# Nanobody mutations against a Bacillota exonuclease domain-containing protein

The nanobody covers an exposed strand, an acidic loop and the adjoining helical surface of its target, an exonuclease domain-containing protein from Bacillota. All structures and binding changes described here are computational predictions, with no laboratory measurement behind them.

Target sequence: MNYVALDFETANHSRSSICSVGIAVVEDGNVVERGSWLVRPPGLNFHPFFTRIHGIRAEDVMDEPDFKELWASVLKDYLIGKTVLAHNASFDINVLRYTL

Starting nanobody: QVQLVETGGGLVQTGGSLRLSCKASGRTDGLRLAGWFRQAPGKERDFVAKIRLKYGITTYADSVKGRFTISRDNASNMVYLLMNNLKPEDTAVYYCAAAPYSYYNENGRLVYDYWGQGTQVTVSS

Predicted complex (target, then binder):
């Protein structure tokens, strides 16, 4: 089974506040790549609760692409034409809709 | 395609200084990260310093804090490592690295897409 698993971290309670995108690429039942990209969320607004969970702060991401740029440059090549599994499908689908 | 070429290595006495330079050429407009690594004989390649190219945010290995300074000149596609108060344990091949995105592998390590061929730094007693 071939698929790509996604997971998002957010800077605050907003669905559009993605600050990290994690992936796992699975080919023939094997994870062939696992990693994550940093993302600059709108306004660089980080709530301490979320930073406490994932360790990402505004200064870590202020020089990073926003989600639209990362999607156009990198992420869509991982996902287009692939089976995509999301850790929280409702959350992840809504994030894509709100940020694209 | 990005190509990185290091210069400025050489032989220096303990307590001396060197400045390493890294010239990036090719499709450099998308680069966001640059860094320096070093590898001594028989050891793994170690992180030295990194700089985020847009805003100039720097990070250093503990072993070089206060002695080494990473900087960049975006107009000339140059990244520098000023090494002061050099010690024999700083002897290594120094590598420049660059990346367009902050991608972390499963070990939590930042992955650099482009690497130079390295320049030797030798610090004599």
């Amino acid at each position: 089974m071939n698929y790509v698993a996604l997971d998002f971290e957010t800077a605050n309670h907003s669905r559009s506040s993605i600050c990290s995108v994690g992936i796992a690429v699975v080919e023939d039942g094997n994870v062939v790549e696992r990693g994550s990209w940093l993302v600059r969320p709108p306004g660089l607004n980080f709530h301490p609760f979320f930073t406490r969970i994932h360790g990402i702060r505004a200064e870590d991401v202020m020089d990073e692409p926003d989600f639209k740029e990362l999607w156009a440059s990198v992420l869509k090549d991982y996902l287009i034409g692939k089976t995509v599994l999301a850790h929280n499908a409702s959350f992840d689908i809504n994030v894509l809709r709100y940020t694209l | 395609q990005v190509q990185l070429v290091e210069t400025g290595g050489g032989l220096v006495q303990t307590g001396g200084s060197l400045r390493l330079s890294c010239k990036a050429s090719g499709r450099t407009d998308g680069l966001r990260l640059a860094g320096w690594f070093r590898q001594a004989p028989g050891k793994e390649r170690d992180f030295v310093a990194k700089i985020r190219l847009k805003y100039g945010i720097t990070t250093y290995a503990d072993s070089v804090k206060g002695r080494f300074t990473i900087s960049r000149d975006n107009a000339s596609n140059m990244v520098y490592l000023l090494m002061n108060n050099l010690k024999p344990e700083d002897t290594a091949v120094y590598y420049c690295a660059a990346a367009p995105y902050s991608y972390y592998n499963e070990n939590g390590r930042l992955v650099y897409d482009y690497w130079g061929q390295g320049t030797q730094v030798t610090v004599s007693s």

Residues are numbered sequentially along each chain, without an antibody numbering scheme. The binder's CDR3 pairs backbone to backbone with target strand residues R34, S36 and L38, while CDR1 and CDR2 meet the target loop from M62 to P65. Each variant mutates the running best, initially the starting nanobody, and is compared with it.

## 1. Y101H

Y101H, in CDR3, improves predicted binding. The tyrosine packs against target P65, L70, S73 and V74 and hydrogen-bonds to S73. Histidine keeps P65 and L70, gives up the other two and gains W37, so the smaller ring may fit better beside the tryptophan. This variant becomes the running best.

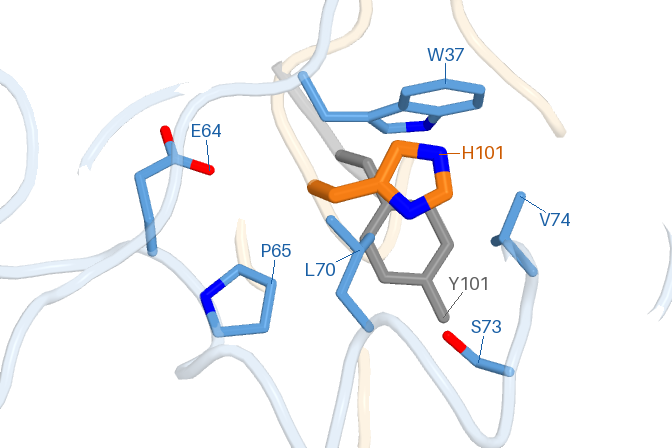
Y101H near target W37, P65, L70, S73 and V74, with the old side chain gray, the new one orange and target residues blue. These views use one predicted model apiece and draw its polar contacts as dashes; the description keeps to bonds found in a majority of the models.

## 2. R32L and L53Y

With R32L in CDR1 and L53Y in CDR2, predicted binding is greatly reduced. Leucine 32 still packs on target E64 and P65 but cannot form arginine's salt bridge to E69. Position 53 loses its backbone hydrogen bond to target D63, and binder S102 loses one to E64. Either mutation could be responsible.

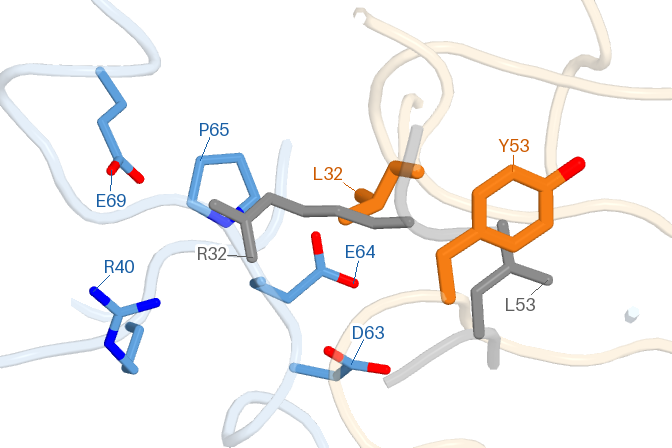
R32L and L53Y beside target D63, E64, P65 and E69.

## 3. Y55N and S102G

Y55N with S102G comes out far behind in the prediction. The variant cannot be placed reliably on the target, so its contacts are unknown. It removes both the CDR2 ring that rests on target M62 and D63 and the CDR3 hydroxyl that hydrogen-bonds to E64.

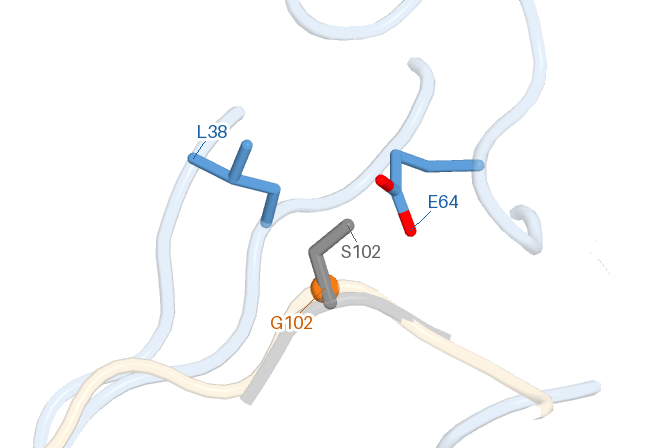
S102G with target L38 and E64.

## 4. S102P and Y103H

S102P and Y103H together are expected to hurt binding severely, and no dependable pose emerges. Proline lacks an amide hydrogen and could disrupt serine's backbone bonds to target L38 and E64. Histidine also shortens the side chain that packs along target G35 to W37 and reaches E33.

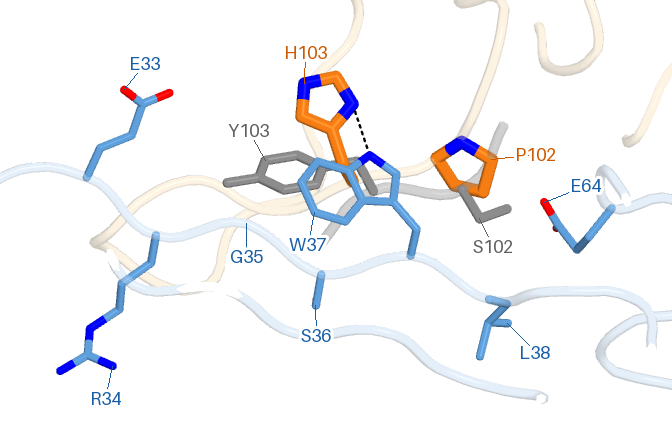
S102P and Y103H along target E33 to L38 and E64.

## 5. Y55S and N105L

Combining Y55S with N105L sharply reduces predicted binding and leaves the pose uncertain. Binder Y55 covers target M62 and D63 in the running best, whereas N105 only grazes R34 and G35. The two effects cannot be separated.

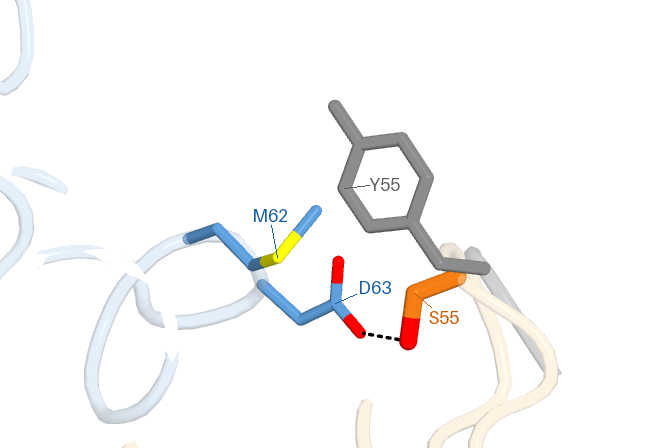
Y55S next to target M62 and D63.

## 6. R32N and L53F

The R32N and L53F variant falls well behind in the prediction. Short, neutral asparagine loses the salt bridge to target E69 and hardly reaches P65, while position 53 loses its backbone bond to D63. A new hydrogen bond from binder H101 to target W37 apparently does not compensate.

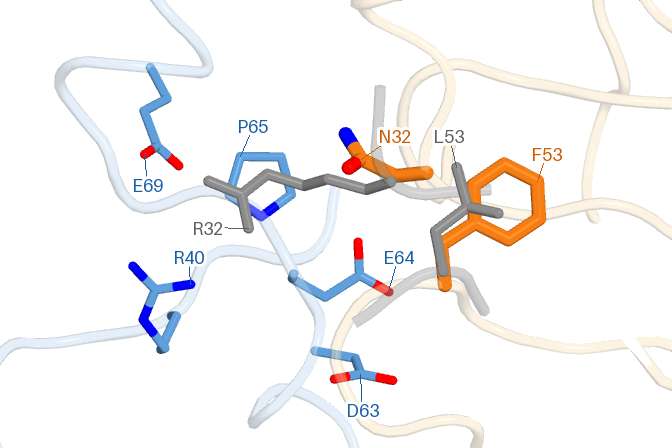
R32N and L53F near target D63, E64, P65 and E69.

## 7. N105W

N105W alone causes a large drop in predicted binding, with no reliable placement. The asparagine's faint contact with target R34 and G35 does not explain this. Tryptophan may crowd the strand pairing or change the shape of CDR3.

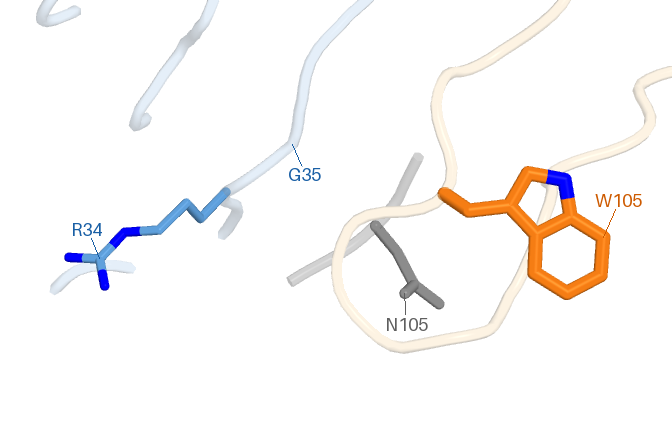
N105W, superposed on the earlier design's pose, with target R34 and G35.

## 8. R32K and Y55E

For R32K with Y55E, predicted binding is much reduced and the binding mode is unresolved. Lysine keeps the charge but may not reproduce arginine's reach to target E69. Glutamate replaces a ring with a negative charge near target D63, where repulsion is plausible.

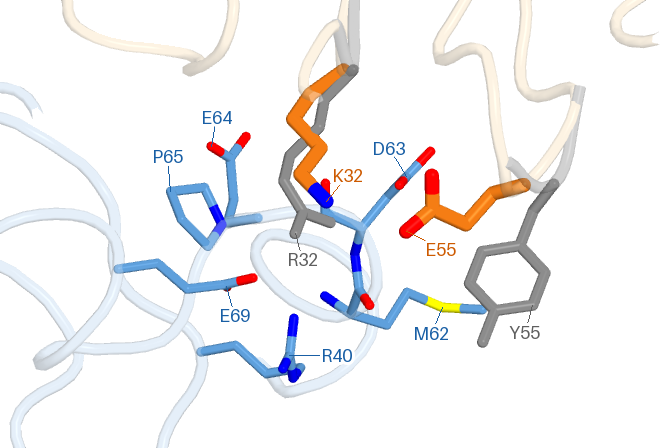
R32K and Y55E, superposed on the earlier design's pose, with target M62, D63, E64 and E69.

## 9. Y55W and S102Q

Y55W plus S102Q is expected to hurt greatly, and the complex cannot be modelled with confidence. Both side chains grow, one over target M62 and D63 and the other between L38 and E64, so crowding at either site is possible.

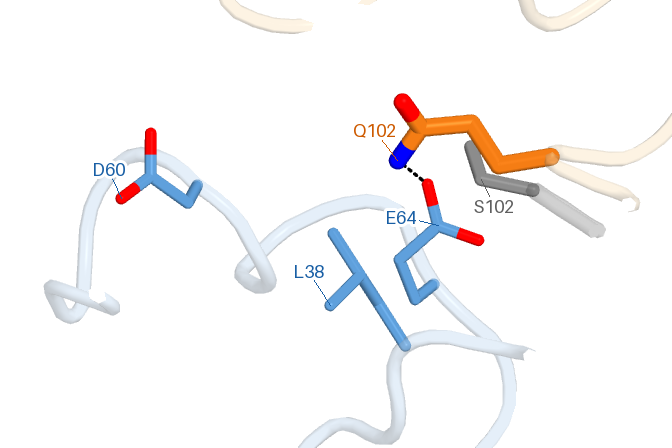
S102Q among target L38, D60 and E64.

## 10. S102R and Y103T

S102R with Y103T leaves predicted binding far lower. Arginine gains a salt bridge to target E64 and a bond to the D60 backbone but loses serine's pairing with L38. Threonine retains only W37 of tyrosine's partners, and binder E106 loses its backbone bond to target R34. The new charge pair seems a poor exchange for strand pairing.

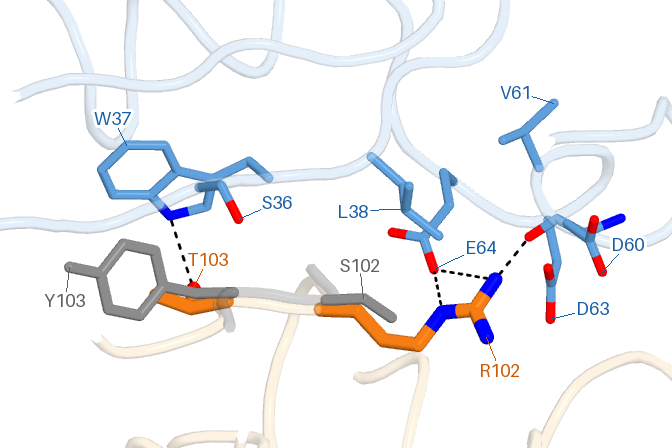
S102R and Y103T with target S36, W37, L38, D60 and E64.

## 11. R32M

R32M reduces predicted binding. Methionine packs on target D63 and E64 but loses P65 and the E69 salt bridge. It also removes a positive charge from near target R40, which suggests that the bridge is worth more than this repulsion costs.

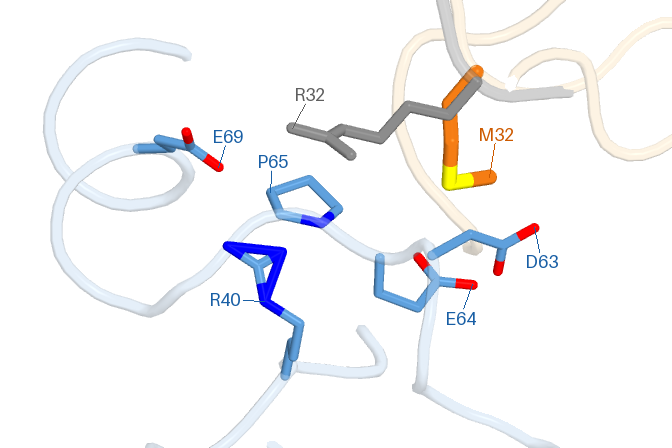
R32M near target R40, D63, E64, P65 and E69.

## 12. R52G and Y55S

R52G with Y55S, both in CDR2, comes out ahead in the prediction. Glycine gives up arginine's packing on target D63 and its salt bridge to E64. Serine keeps contact with M62 and bonds to D63 through both backbone and hydroxyl, while binder R32 gains packing on target D63 and binder I57 on E59.

Smaller side chains may let CDR2 settle against the acidic loop, although neither mutation can be credited alone. Y55S fares differently here than with N105L in variant 5, so its partner matters. Both mutations join Y101H in the running best.

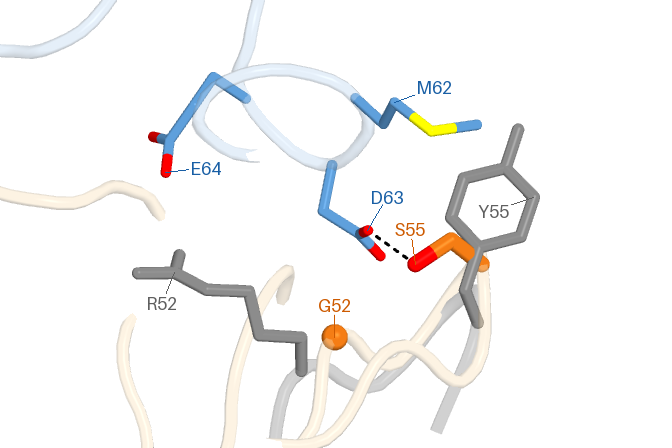
R52G and Y55S beside target M62, D63 and E64.

## 13. R32L and I57Y

Predicted binding falls steeply with R32L and I57Y. Leucine loses the salt bridge to target E69 and the packing on D63. Tyrosine keeps isoleucine's contact with target E59 but not with M62, so both positions give something up.

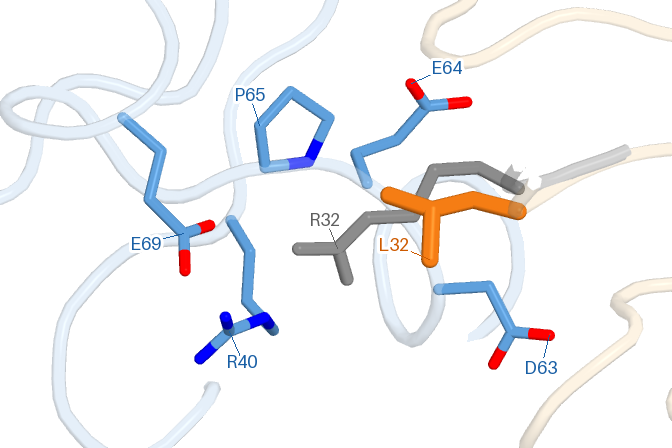
R32L with target R40, D63, E64, P65 and E69.

## 14. S102D and Y104R

S102D and Y104R put the variant far behind in the prediction. The backbone bonds at both positions survive, pointing to the side chains as the cause. Aspartate sets a negative charge beside target E64 where serine offers a hydrogen bond, and arginine loses tyrosine's packing on L38.

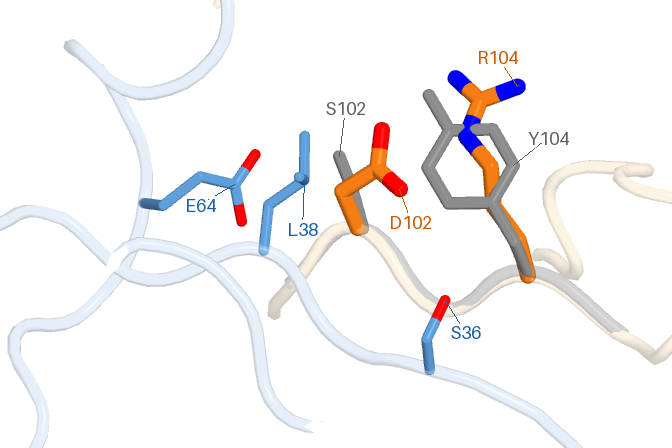
S102D and Y104R with target S36, L38 and E64.

## 15. R32L

On its own, R32L greatly reduces predicted binding. Leucine still touches target E64 and P65 but loses D63 and the E69 salt bridge. Hydrophobic packing seems unable to replace the charge pair, and this mutation could account for much of the loss in variants 2 and 13.

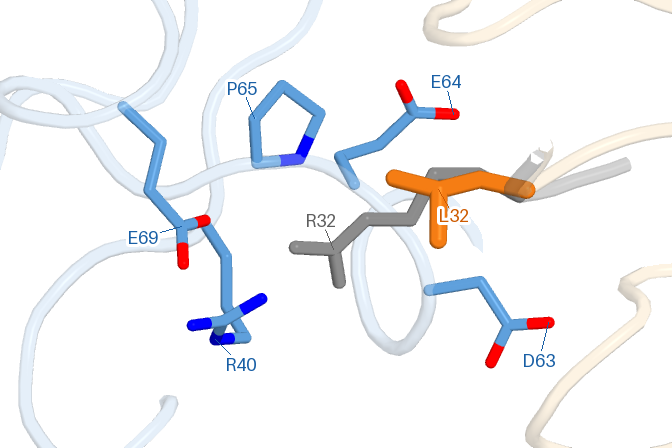
R32L near target R40, D63, E64, P65 and E69.

## 16. S55R and H101Y

S55R with the reversion H101Y is expected to hurt binding. Arginine packs on target M62 and D63 but loses serine's side-chain bond to D63 and forms no salt bridge. Tyrosine adds target L70 and V74 to histidine's contacts, while binder R32 and I57 lose their packing on target D63 and E59, respectively. Extra contact at position 101 is evidently not enough in this pairing.

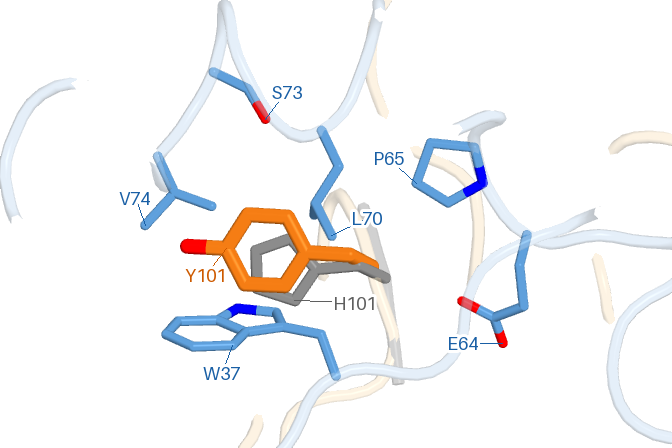
H101Y among target W37, P65, L70 and V74.

## 17. L53Y

L53Y leaves predicted binding essentially unchanged. Position 53 goes from brushing target D63 to bonding with it through the backbone, which needs no particular side chain. The mutation is tolerated but not carried forward.

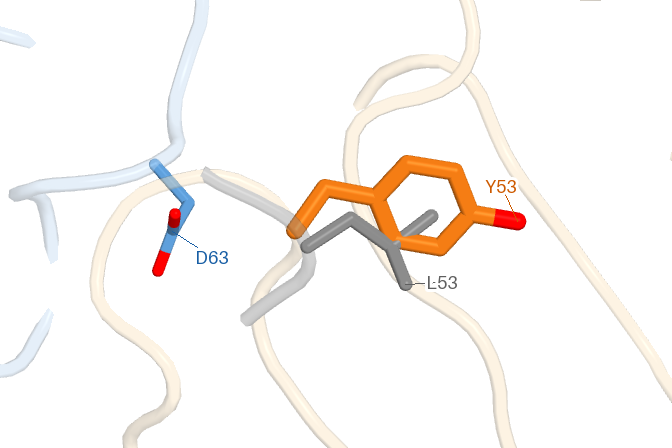
L53Y next to target D63.

## 18. L110I

The prediction is about level for L110I in CDR3. Neither leucine nor isoleucine makes a lasting contact with the target, consistent with a conservative swap outside the interface. The running best keeps leucine.

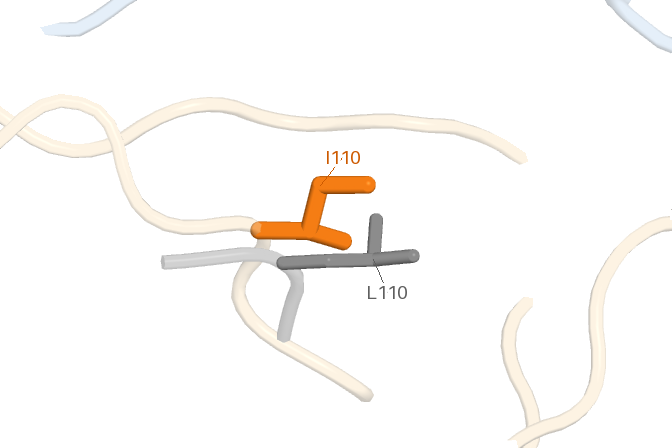
L110I, with no target residue close enough to draw.

## 19. S102W

S102W is expected to hurt binding badly and yields no trustworthy pose. Tryptophan removes the hydroxyl that bonds to target E64 and is probably too bulky to preserve the pairing with L38. Here the loss can be assigned to position 102 alone.

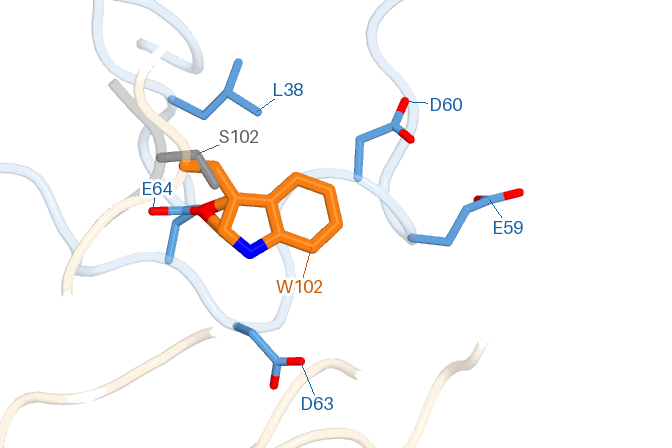
S102W with target L38, D60, D63 and E64.

## Final design

The best design overall is variant 12, carrying R52G, Y55S and Y101H. Its predicted binding is far better than that of the starting nanobody, and its interface is modelled with confidence.

Final nanobody: QVQLVETGGGLVQTGGSLRLSCKASGRTDGLRLAGWFRQAPGKERDFVAKIGLKSGITTYADSVKGRFTISRDNASNMVYLLMNNLKPEDTAVYYCAAAPHSYYNENGRLVYDYWGQGTQVTVSS

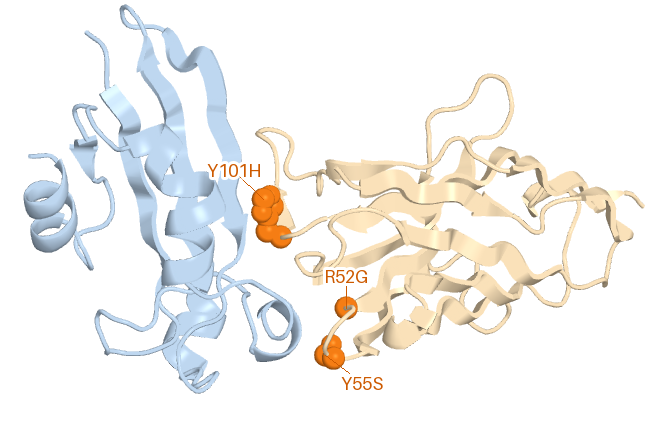
The final complex, with the target pale blue, the binder pale orange and side chains that differ from the start as orange spheres.

## What the target favors

The predictions favor a CDR3 that pairs with the target strand through binder S102, Y104 and E106, with Y103 lying along target G35 to W37 and Y104 on L38. Position 102 appears to need serine's small size and its hydroxyl for target E64: every replacement falls far behind, though only tryptophan is tried alone. Histidine is preferred to tyrosine at 101, against target W37 and P65.

At the acidic loop, the predictions favor arginine at binder position 32, reaching target E69. They also favor a compact CDR2, with G52 and S55 taken as a pair, K54 and S55 bonding to target D63, and I57 packing on E59 and M62. Positions 53 and 110 tolerate the swaps tried.

The changes to avoid are neutral residues at binder position 32, tryptophan at 102 or 105 and, less certainly, acidic side chains facing target D63 or E64.